Biochemist: What is the target, and where does the binder sit?

Structural biologist: It is a Roadblock/LC7 domain-containing protein. The site is an exposed strand with flanking helices and loops, against which a 74-residue minibinder lays its first strand and two helices. All structures and binding outcomes here are computed, not measured.

Biochemist: The target sequence is MSEINLNLDTVLDTLIKELGDGVYFILITSENGAVIKSHISEEFNKTSIGLNMSQLYELAEEISSDVGIHSPDFTIIHSDNFYIISVKVLNRVIILLTEDQVSFTKIFEIINNSIITN

Every mutation is in the binder, whose initial parent sequence is GKIYIYIFYPINIKDTGKTAEELRAEAAAAARKLGLPTELTEEQQAIYDEIERYFKRAYGDDVVVLPFLIVIDV

Co-folded model of the target and the binder:
């Protein structure tokens, strides 16, 4: 029986390696915002970030119900020279704080390539 | 300053029974109902276009990305 999973160590390590100085933190959370893995300095409140992004997802679900579509797969918050990128994949949410010149395509390729079939 | 929240809804139009034009019109109507922008700037649209190009490359031309943009003054 095939099982589709996100390899959390691989996705975290690859994002760190490929984005380098362009990424300031990465969180991997459950769907309800609980932090499972992180690459983040202590100056950030990872628990608060995870919970707030879960609440943003709930708002986005309200929008999708008005259109009759499924929940969104991801969001991008742009403020100043930074992005906060939140990607829902399988039963996880990956949250990144990045510079605003990062390649979204590269991030999605890394995430997609970290999905494994057993 | 302002905070821009880009929400992305990649959708395979074949799964919906609707045309891309119908889906975009419904998204615009939903945005109006919620008080969100329905006309995007060139810069904003370019972000959605880049994401749509990725999804079409990765998953096929029948995928569209519906835009919803929230702008918050801070």
């Amino acid at each position: 029986m095939s099982e589709i999973n996100l390899n959390l160590d691989t996705v975290l390590d690859t994002l760190i390696k490929e984005l380098g100085d362009g990424v300031y933190f990465i969180l991997i959370t459950s769907e309800n915002g609980a932090v499972i893995k992180s690459h983040i300095s202590e100056e950030f409140n990872k628990t608060s970030i995870g919970l707030n992004m879960s609440q943003l997802y709930e708002l986005a679900e309200e929008i999708s119900s008005d259109v009759g579509i499924h929940s969104p797969d991801f969001t991008i918050i742009h403020s100043d020279n930074f992005y906060i990128i939140s990607v829902k994949v399988l039963n996880r949410v990956i949250i990144l704080l990045t510079e605003d010149q990062v390649s979204f395509t590269k991030i999605f390729e890394i995430i997609n390539n970290s999905i494994i079939t057993n | 300053g302002k905070i821009y929240i880009y929400i992305f809804y990649p959708i395979n139009i074949k799964d919906t029974g609707k045309t891309a034009e119908e889906l975009r019109a419904e998204a615009a109507a939903a945005a109006r109902k919620l008080g969100l922008p329905t006309e995007l700037t060139e810069e904003q649209q370019a972000i959605y276009d880049e994401i749509e190009r990725y999804f079409k490359r990765a998953y096929g031309d029948d995928v569209v990305v519906l835009p919803f943009l929230i702008v918050i003054d801070v």

Is lysine in place of Glu26 neutral for binding?

Structural biologist: Yes, it is predicted to be neutral. In the first helix, glutamate only grazes target Val67, whereas lysine rests against it and hydrogen-bonds to its backbone. That brings no evident advantage, so the parent sequence stays.

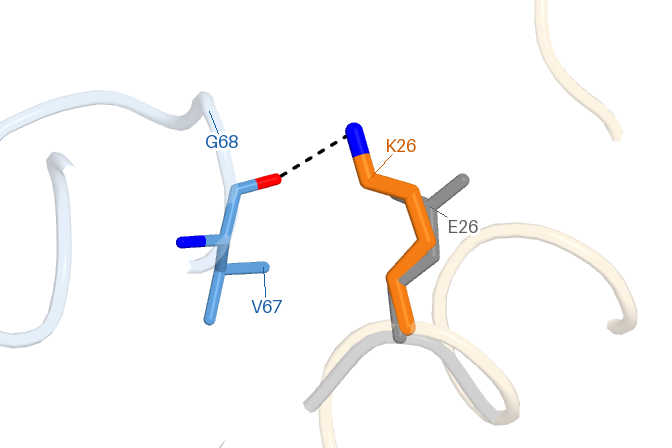
Lysine (orange) in place of Glu26 (gray), with target Val67 and Gly68 (blue). Only one of the repeated predictions is pictured each time, with dashes for its possible hydrogen bonds; the description keeps to bonds found in a majority of the models.

Biochemist: What does arginine in place of Leu34 do to affinity?

Structural biologist: It leaves predicted affinity about the same. This first-helix position still touches target Ile63, adding a salt bridge to target Asp66 and a hydrogen bond to the backbone of target Glu62. Binder Tyr59 loses its bond to target Asn112, perhaps offsetting those gains. The mutation is set aside.

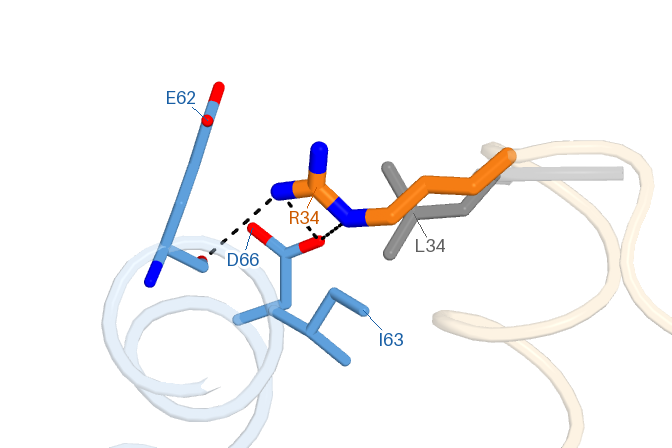
Arginine in place of Leu34, with target Glu62, Ile63 and Asp66.

Biochemist: Choose one label for arginine in place of Lys2: beneficial, detrimental or neutral.

Structural biologist: Neutral, by prediction, and not kept. Both side chains are positive, and from the start of the first strand both merely brush target His78 and Ser79.

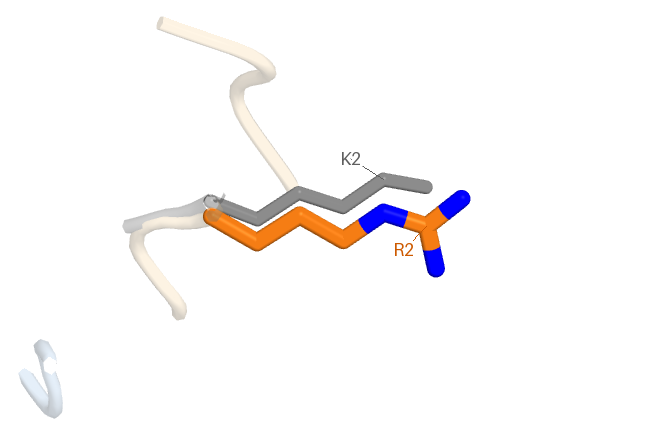
Arginine in place of Lys2, with no target residue close enough to draw.

Biochemist: Consider isoleucine in place of Pro10. Does it raise, lower or preserve binding?

Structural biologist: It raises predicted binding greatly. Proline, in the first strand, lies against target Asp73. Isoleucine also reaches target Phe74 and makes backbone hydrogen bonds to target His70 and Asp73. Proline lacks an amide hydrogen, so restoring one with a side chain that fits plausibly helps. Binder Glu50 also gains hydrogen bonding to target Thr105. This mutant becomes the parent sequence.

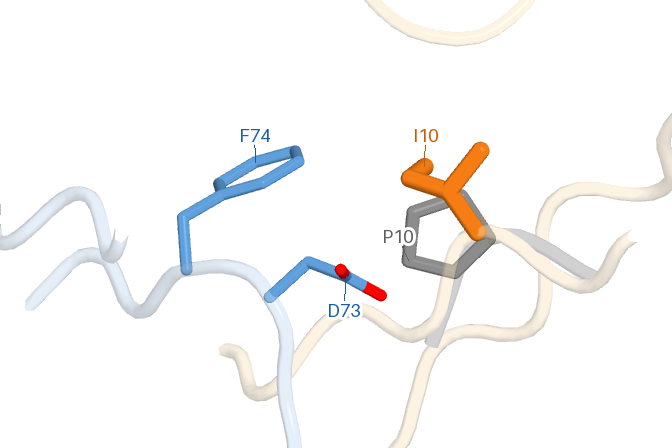
Isoleucine in place of Pro10, with target Asp73 and Phe74.

Biochemist: Is it neutral to combine lysine in place of Glu26, arginine in place of Leu34 and phenylalanine in place of Leu36?

Structural biologist: No, it is predicted to be beneficial, and all three are carried forward. Lysine meets target Val67, and arginine forms salt bridges with target Glu62 and Asp66. Phenylalanine reaches target Ile63 from a loop where leucine has no lasting contact. Binder Lys33 also pairs with target Asp66. The first two mutations are neutral singly in the earlier parent sequence, so the gain may reflect phenylalanine or the combination.

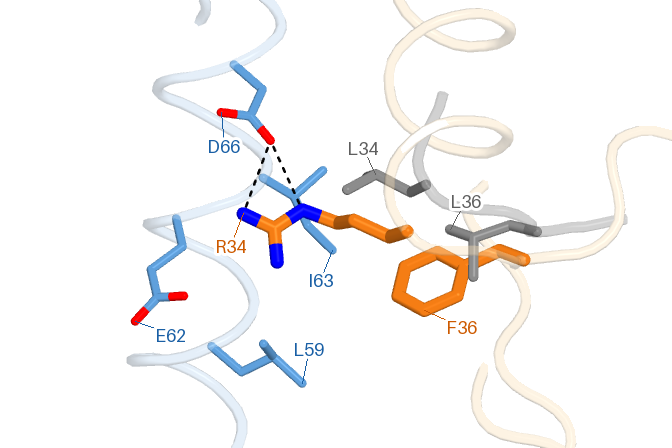
Arginine in place of Leu34 and phenylalanine in place of Leu36, with target Leu59, Glu62, Ile63 and Asp66.

Biochemist: What does methionine in place of Phe68 do to affinity?

Structural biologist: It sharply reduces predicted affinity and is dropped. From the second strand, the ring covers target Ile63 and Val67, while methionine retains only the isoleucine. A flexible chain probably covers this hydrophobic patch less well.

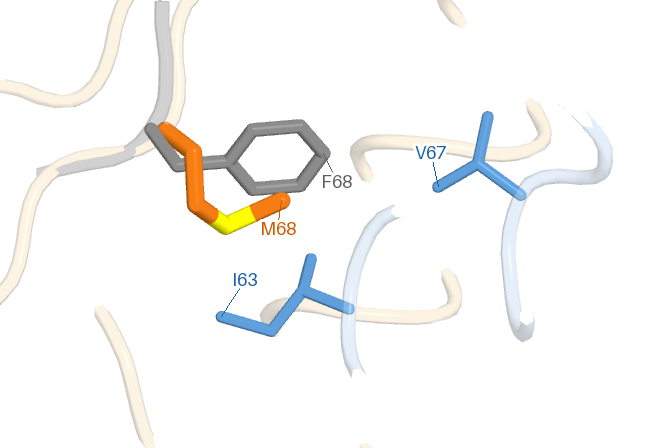
Methionine in place of Phe68, with target Ile63 and Val67.

Biochemist: Is tryptophan in place of Phe55 beneficial, detrimental or neutral?

Structural biologist: Neutral, as modelled. Either ring reaches from the second helix to target Phe74 and Phe108. The extra bulk seems tolerated without adding anything, so phenylalanine stays.

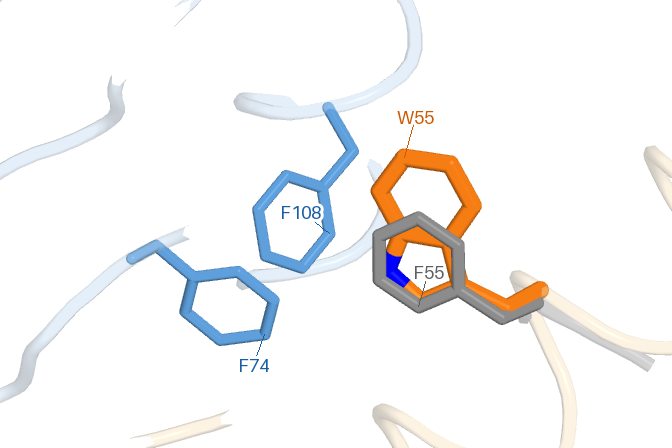
Tryptophan in place of Phe55, with target Phe74 and Phe108.

Biochemist: Consider valine in place of Leu23. Does it raise, lower or preserve binding?

Structural biologist: It preserves predicted binding. Both residues only skim target Val67 and Ile69 from the first helix, so shortening the side chain probably costs little. The parent sequence is unchanged.

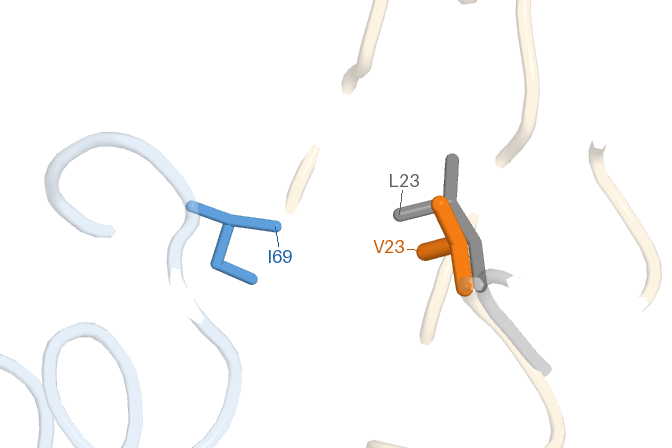
Valine in place of Leu23, with target Ile69.

Biochemist: Is proline in place of Ile7 a neutral change?

Structural biologist: No, it is predicted to be highly detrimental. Isoleucine fits among target Ala60, Pro72 and Thr75, of which proline keeps only Pro72. Binder Ile5 also loses target Leu56. Proline probably both underfills the space and distorts the first strand, and isoleucine stays.

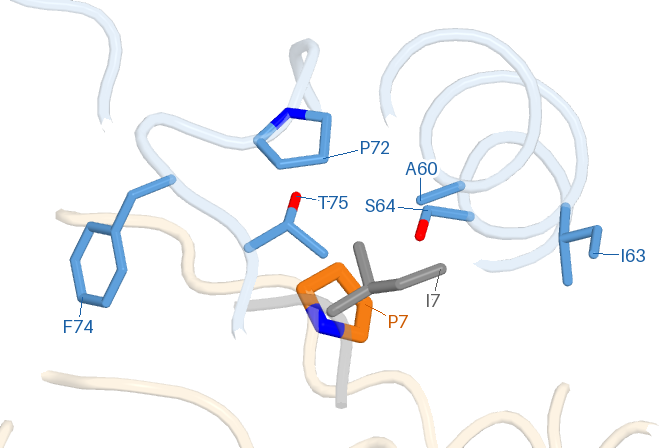
Proline in place of Ile7, with target residues including Ala60, Pro72 and Thr75.

Biochemist: What happens to affinity with phenylalanine in place of Tyr6, methionine in place of Ile11 and leucine in place of Phe55?

Structural biologist: Predicted affinity falls steeply, and none is kept. The first two retain their respective contacts with target Ile76 and Ile69, but leucine loses target Phe74 and Phe108. Binder Arg57 also loses its salt bridge to target Glu109. The missing aromatic packing may matter, though this mutant cannot isolate it.

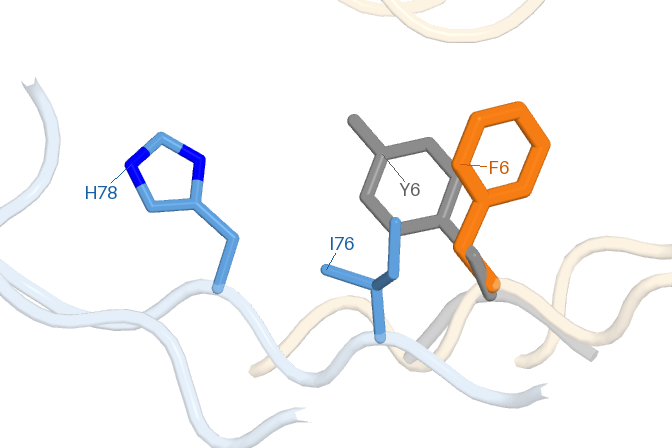
Phenylalanine in place of Tyr6, with target Ile76 and His78.

Biochemist: Choose a label for glutamine in place of Tyr9: beneficial, detrimental or neutral.

Structural biologist: Strongly detrimental in the prediction. This first-strand tyrosine hydrogen-bonds to the backbone of target Ala60 and nestles among target Ser64, Ile69, Ser71 and Pro72. Glutamine keeps a hydrogen bond to the target's Ser64 and adds one to its His70 backbone, but loses the Ala60 bond and the packing against both serines. The ring's reach and bulk seem valuable, and tyrosine stays.

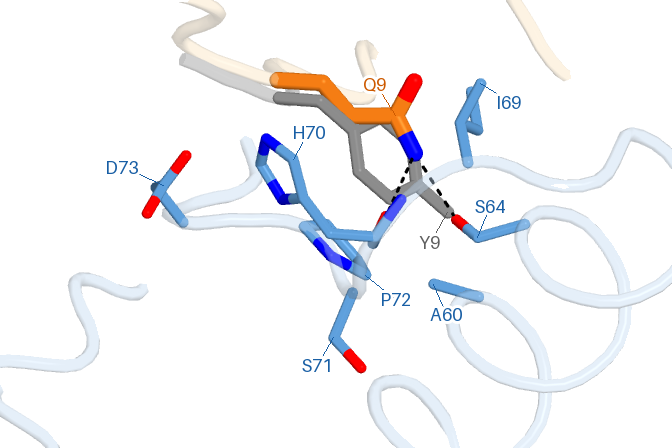
Glutamine in place of Tyr9, with target residues including Ala60, Ser64, Ile69 and His70.

Biochemist: Consider arginine in place of Phe8, valine in place of Tyr9 and phenylalanine in place of Arg34. Do they raise, lower or preserve binding?

Structural biologist: They lower predicted binding greatly and are discarded. In the parent sequence, binder Phe8 lies on target Phe74 and Ile76, binder Tyr9 sits between target helix and loop, and binder Arg34 pairs with acidic residues. The mutant cannot be placed reliably on the target, so its contacts and each mutation's share are unknown.

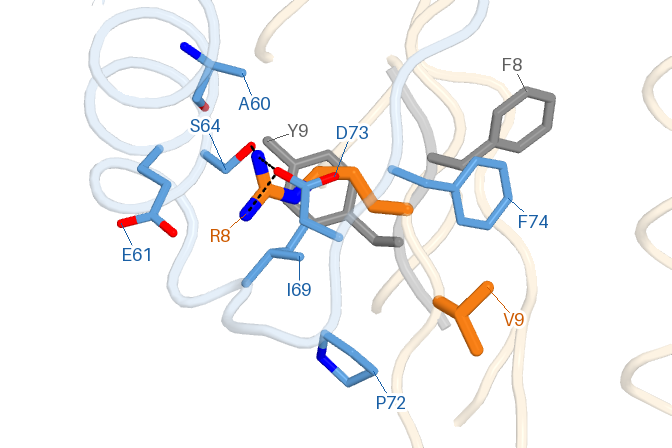
Arginine in place of Phe8 and valine in place of Tyr9, with target residues including Ala60, Ser64, Pro72 and Phe74.

Biochemist: Is phenylalanine in place of Ile10 neutral for binding?

Structural biologist: No, predicted binding is much weaker, so isoleucine stays. Both make backbone hydrogen bonds to target His70 and Asp73 and touch target Asp73 and Phe74. However, binder Phe55 loses target Phe74, suggesting that the larger ring crowds a neighbour.

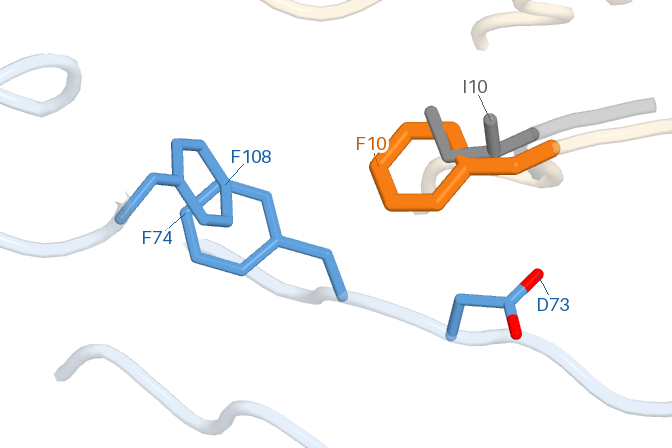
Phenylalanine in place of Ile10, with target Asp73, Phe74 and Phe108.

Biochemist: What do phenylalanine in place of Ile11, arginine in place of Ile47 and aspartate in place of Tyr54 do to affinity?

Structural biologist: They reduce predicted affinity severely and are dropped. Phenylalanine keeps target Ile69 and adds target His70. In the second helix, arginine trades target Phe104 for target Tyr83, while aspartate gives up tyrosine's packing against target Thr105, Phe108 and Glu109. Poorer coverage of that target helix is a plausible cause, but no single mutation can be blamed.

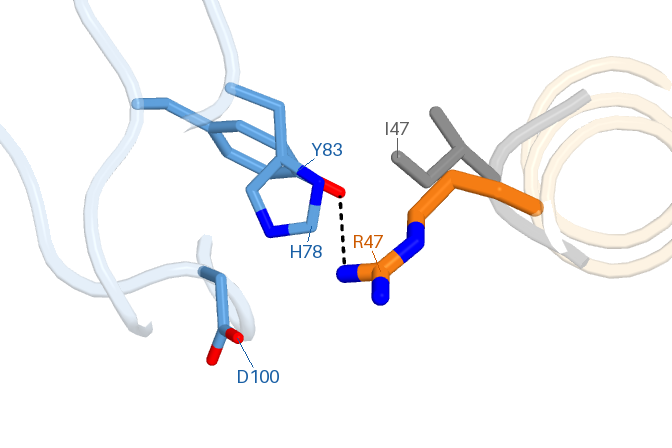
Arginine in place of Ile47, with the old binder laid onto the new pose beside target His78, Tyr83 and Asp100.

Biochemist: Which label fits valine in place of Ile51: beneficial, detrimental or neutral?

Structural biologist: Detrimental, by a large predicted margin. This second-helix isoleucine spans target Phe74 and Phe104, whereas valine touches target Phe74 and Phe108. Binder Glu50 loses target Phe104 too, so one missing carbon may alter how the helix sits. Isoleucine stays.

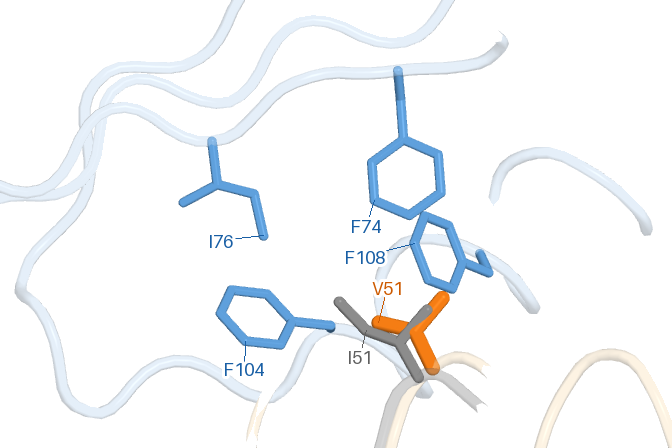
Valine in place of Ile51, with target Phe74, Ile76, Phe104 and Phe108.

Biochemist: Consider valine in place of Pro67. Does it raise, lower or preserve binding?

Structural biologist: It raises predicted binding and joins the parent sequence. Neither residue makes a lasting target contact, so the effect appears indirect, perhaps because valine suits the binder's second strand better. Binder Tyr9 gains contact with target His70 and a hydrogen bond to the backbone of target Ser64, although binder Arg34 loses target Ile63.

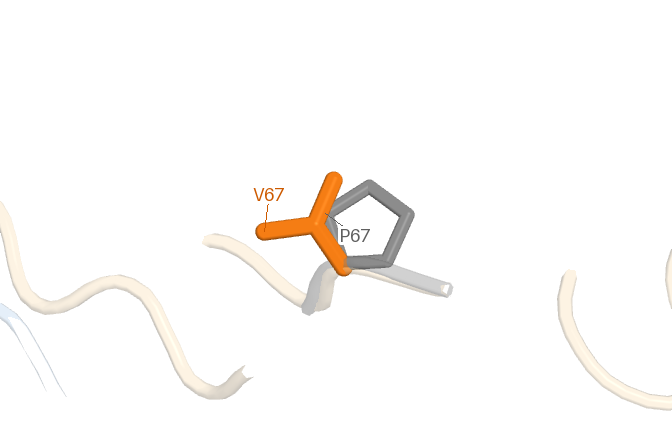
Valine in place of Pro67, with no target residue close enough to draw.

Biochemist: Is a mutant with valine in place of Ile3, asparagine in place of Ile11 and leucine in place of Tyr54 neutral?

Structural biologist: No, it is predicted to be detrimental and is not kept. Valine settles against target Ser79, which isoleucine only grazes. Asparagine swaps packing against target Ile69 and His70 for a hydrogen bond to that histidine. Leucine keeps target Thr105 and Phe108 but loses target Glu109. Lost packing may outweigh the gains, though the effects cannot be separated.

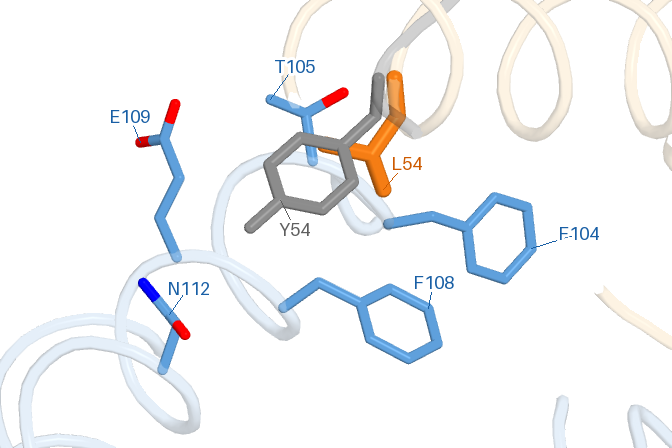
Leucine in place of Tyr54, with target residues including Thr105, Phe108 and Glu109.

Biochemist: How does affinity respond to glycine in place of Tyr9, tryptophan in place of Tyr59 and valine in place of Phe68?

Structural biologist: Predicted affinity falls, so the parent sequence stands. Glycine removes tyrosine's network around target Ala60, Ser64 and Pro72. Tryptophan loses the second helix's hydrogen bond to target Asn112, and valine keeps target Val67 but loses target Ile63. Binder Ala27 and Ala30 gain contact with target Val67, but the contacts do not clearly explain why the penalty is milder than for the single mutations at binder positions 9 and 68.

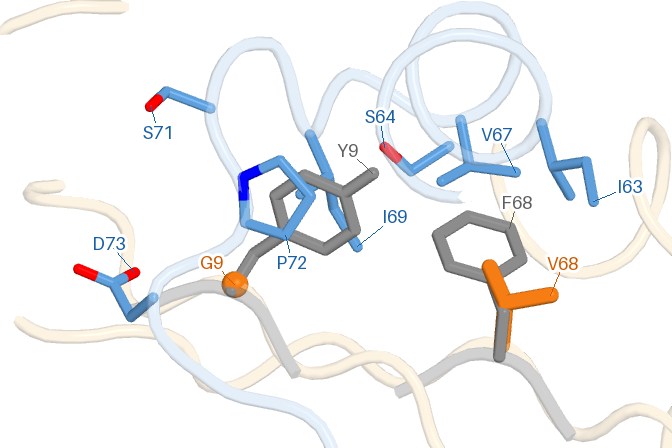
Glycine in place of Tyr9 and valine in place of Phe68, with target residues including Ile63, Ser64, Val67 and Ile69.

Biochemist: Choose one label for serine in place of Tyr6, arginine in place of Glu50 and leucine in place of Phe55: beneficial, detrimental or neutral.

Structural biologist: Very detrimental, by prediction, and none is kept. Serine loses tyrosine's backbone pairing and packing with target Ile76. Arginine exchanges glutamate's hydrogen bonds to target Phe104 and Thr105 for bonds to target Tyr83 and Asp100. Leucine here retains target Phe74 and Phe108. The strand and helix may both be less well anchored, but the cause is not isolated.

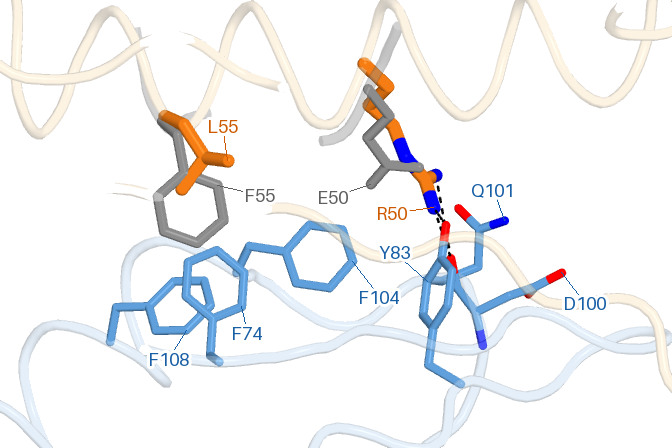
Arginine in place of Glu50 and leucine in place of Phe55, with the old binder laid onto the new pose beside target Phe74, Tyr83, Asp100, Phe104 and Phe108.

Biochemist: Which design is best overall?

Structural biologist: The one with isoleucine in place of Pro10, lysine in place of Glu26, arginine in place of Leu34, phenylalanine in place of Leu36 and valine in place of Pro67. It is predicted to bind far better than the start, with a confidently modelled interface.

Its sequence is GKIYIYIFYIINIKDTGKTAEELRAKAAAAARKRGFPTELTEEQQAIYDEIERYFKRAYGDDVVVLVFLIVIDV

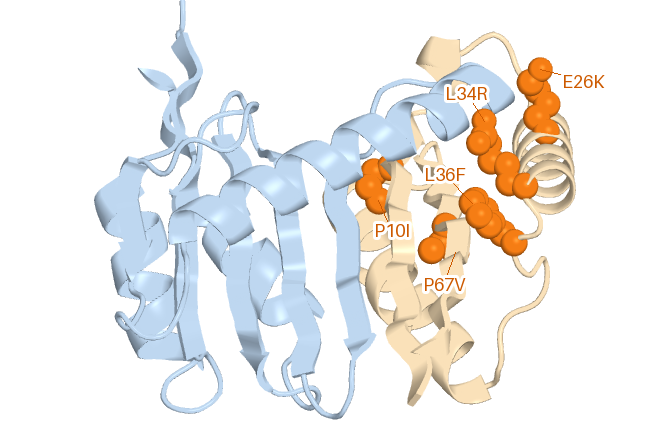
The final complex, with the target pale blue, the binder pale orange and side chains that differ from the start as orange spheres.

Biochemist: What does this target want from a binder?

Structural biologist: The predictions favor a strand whose backbone pairs along target Asp73 to His78. It carries binder Ile7 for hydrophobic packing, Tyr9 for ring packing and hydrogen bonds, and Ile10 for a free backbone amide with moderate bulk.

On one flank, they favor binder Phe68 over target Ile63 and Val67. The binder's Lys26, Arg34 and Phe36 help as a group, adding packing and positive charge near target Glu62 and Asp66. On the other, they favor binder Ile51 and an aromatic residue at position 55 against target Phe74, Phe104 and Phe108. Binder Glu50 and Tyr54 look worth keeping, although that evidence, like the case against leucine at 55, comes from combined mutations.

They disfavor proline at binder strand positions 7, 10 and 67, phenylalanine at 10, shortening Ile51, and removing the rings at 9 and 68. An added hydrogen bond or salt bridge alone does not assure better predicted binding.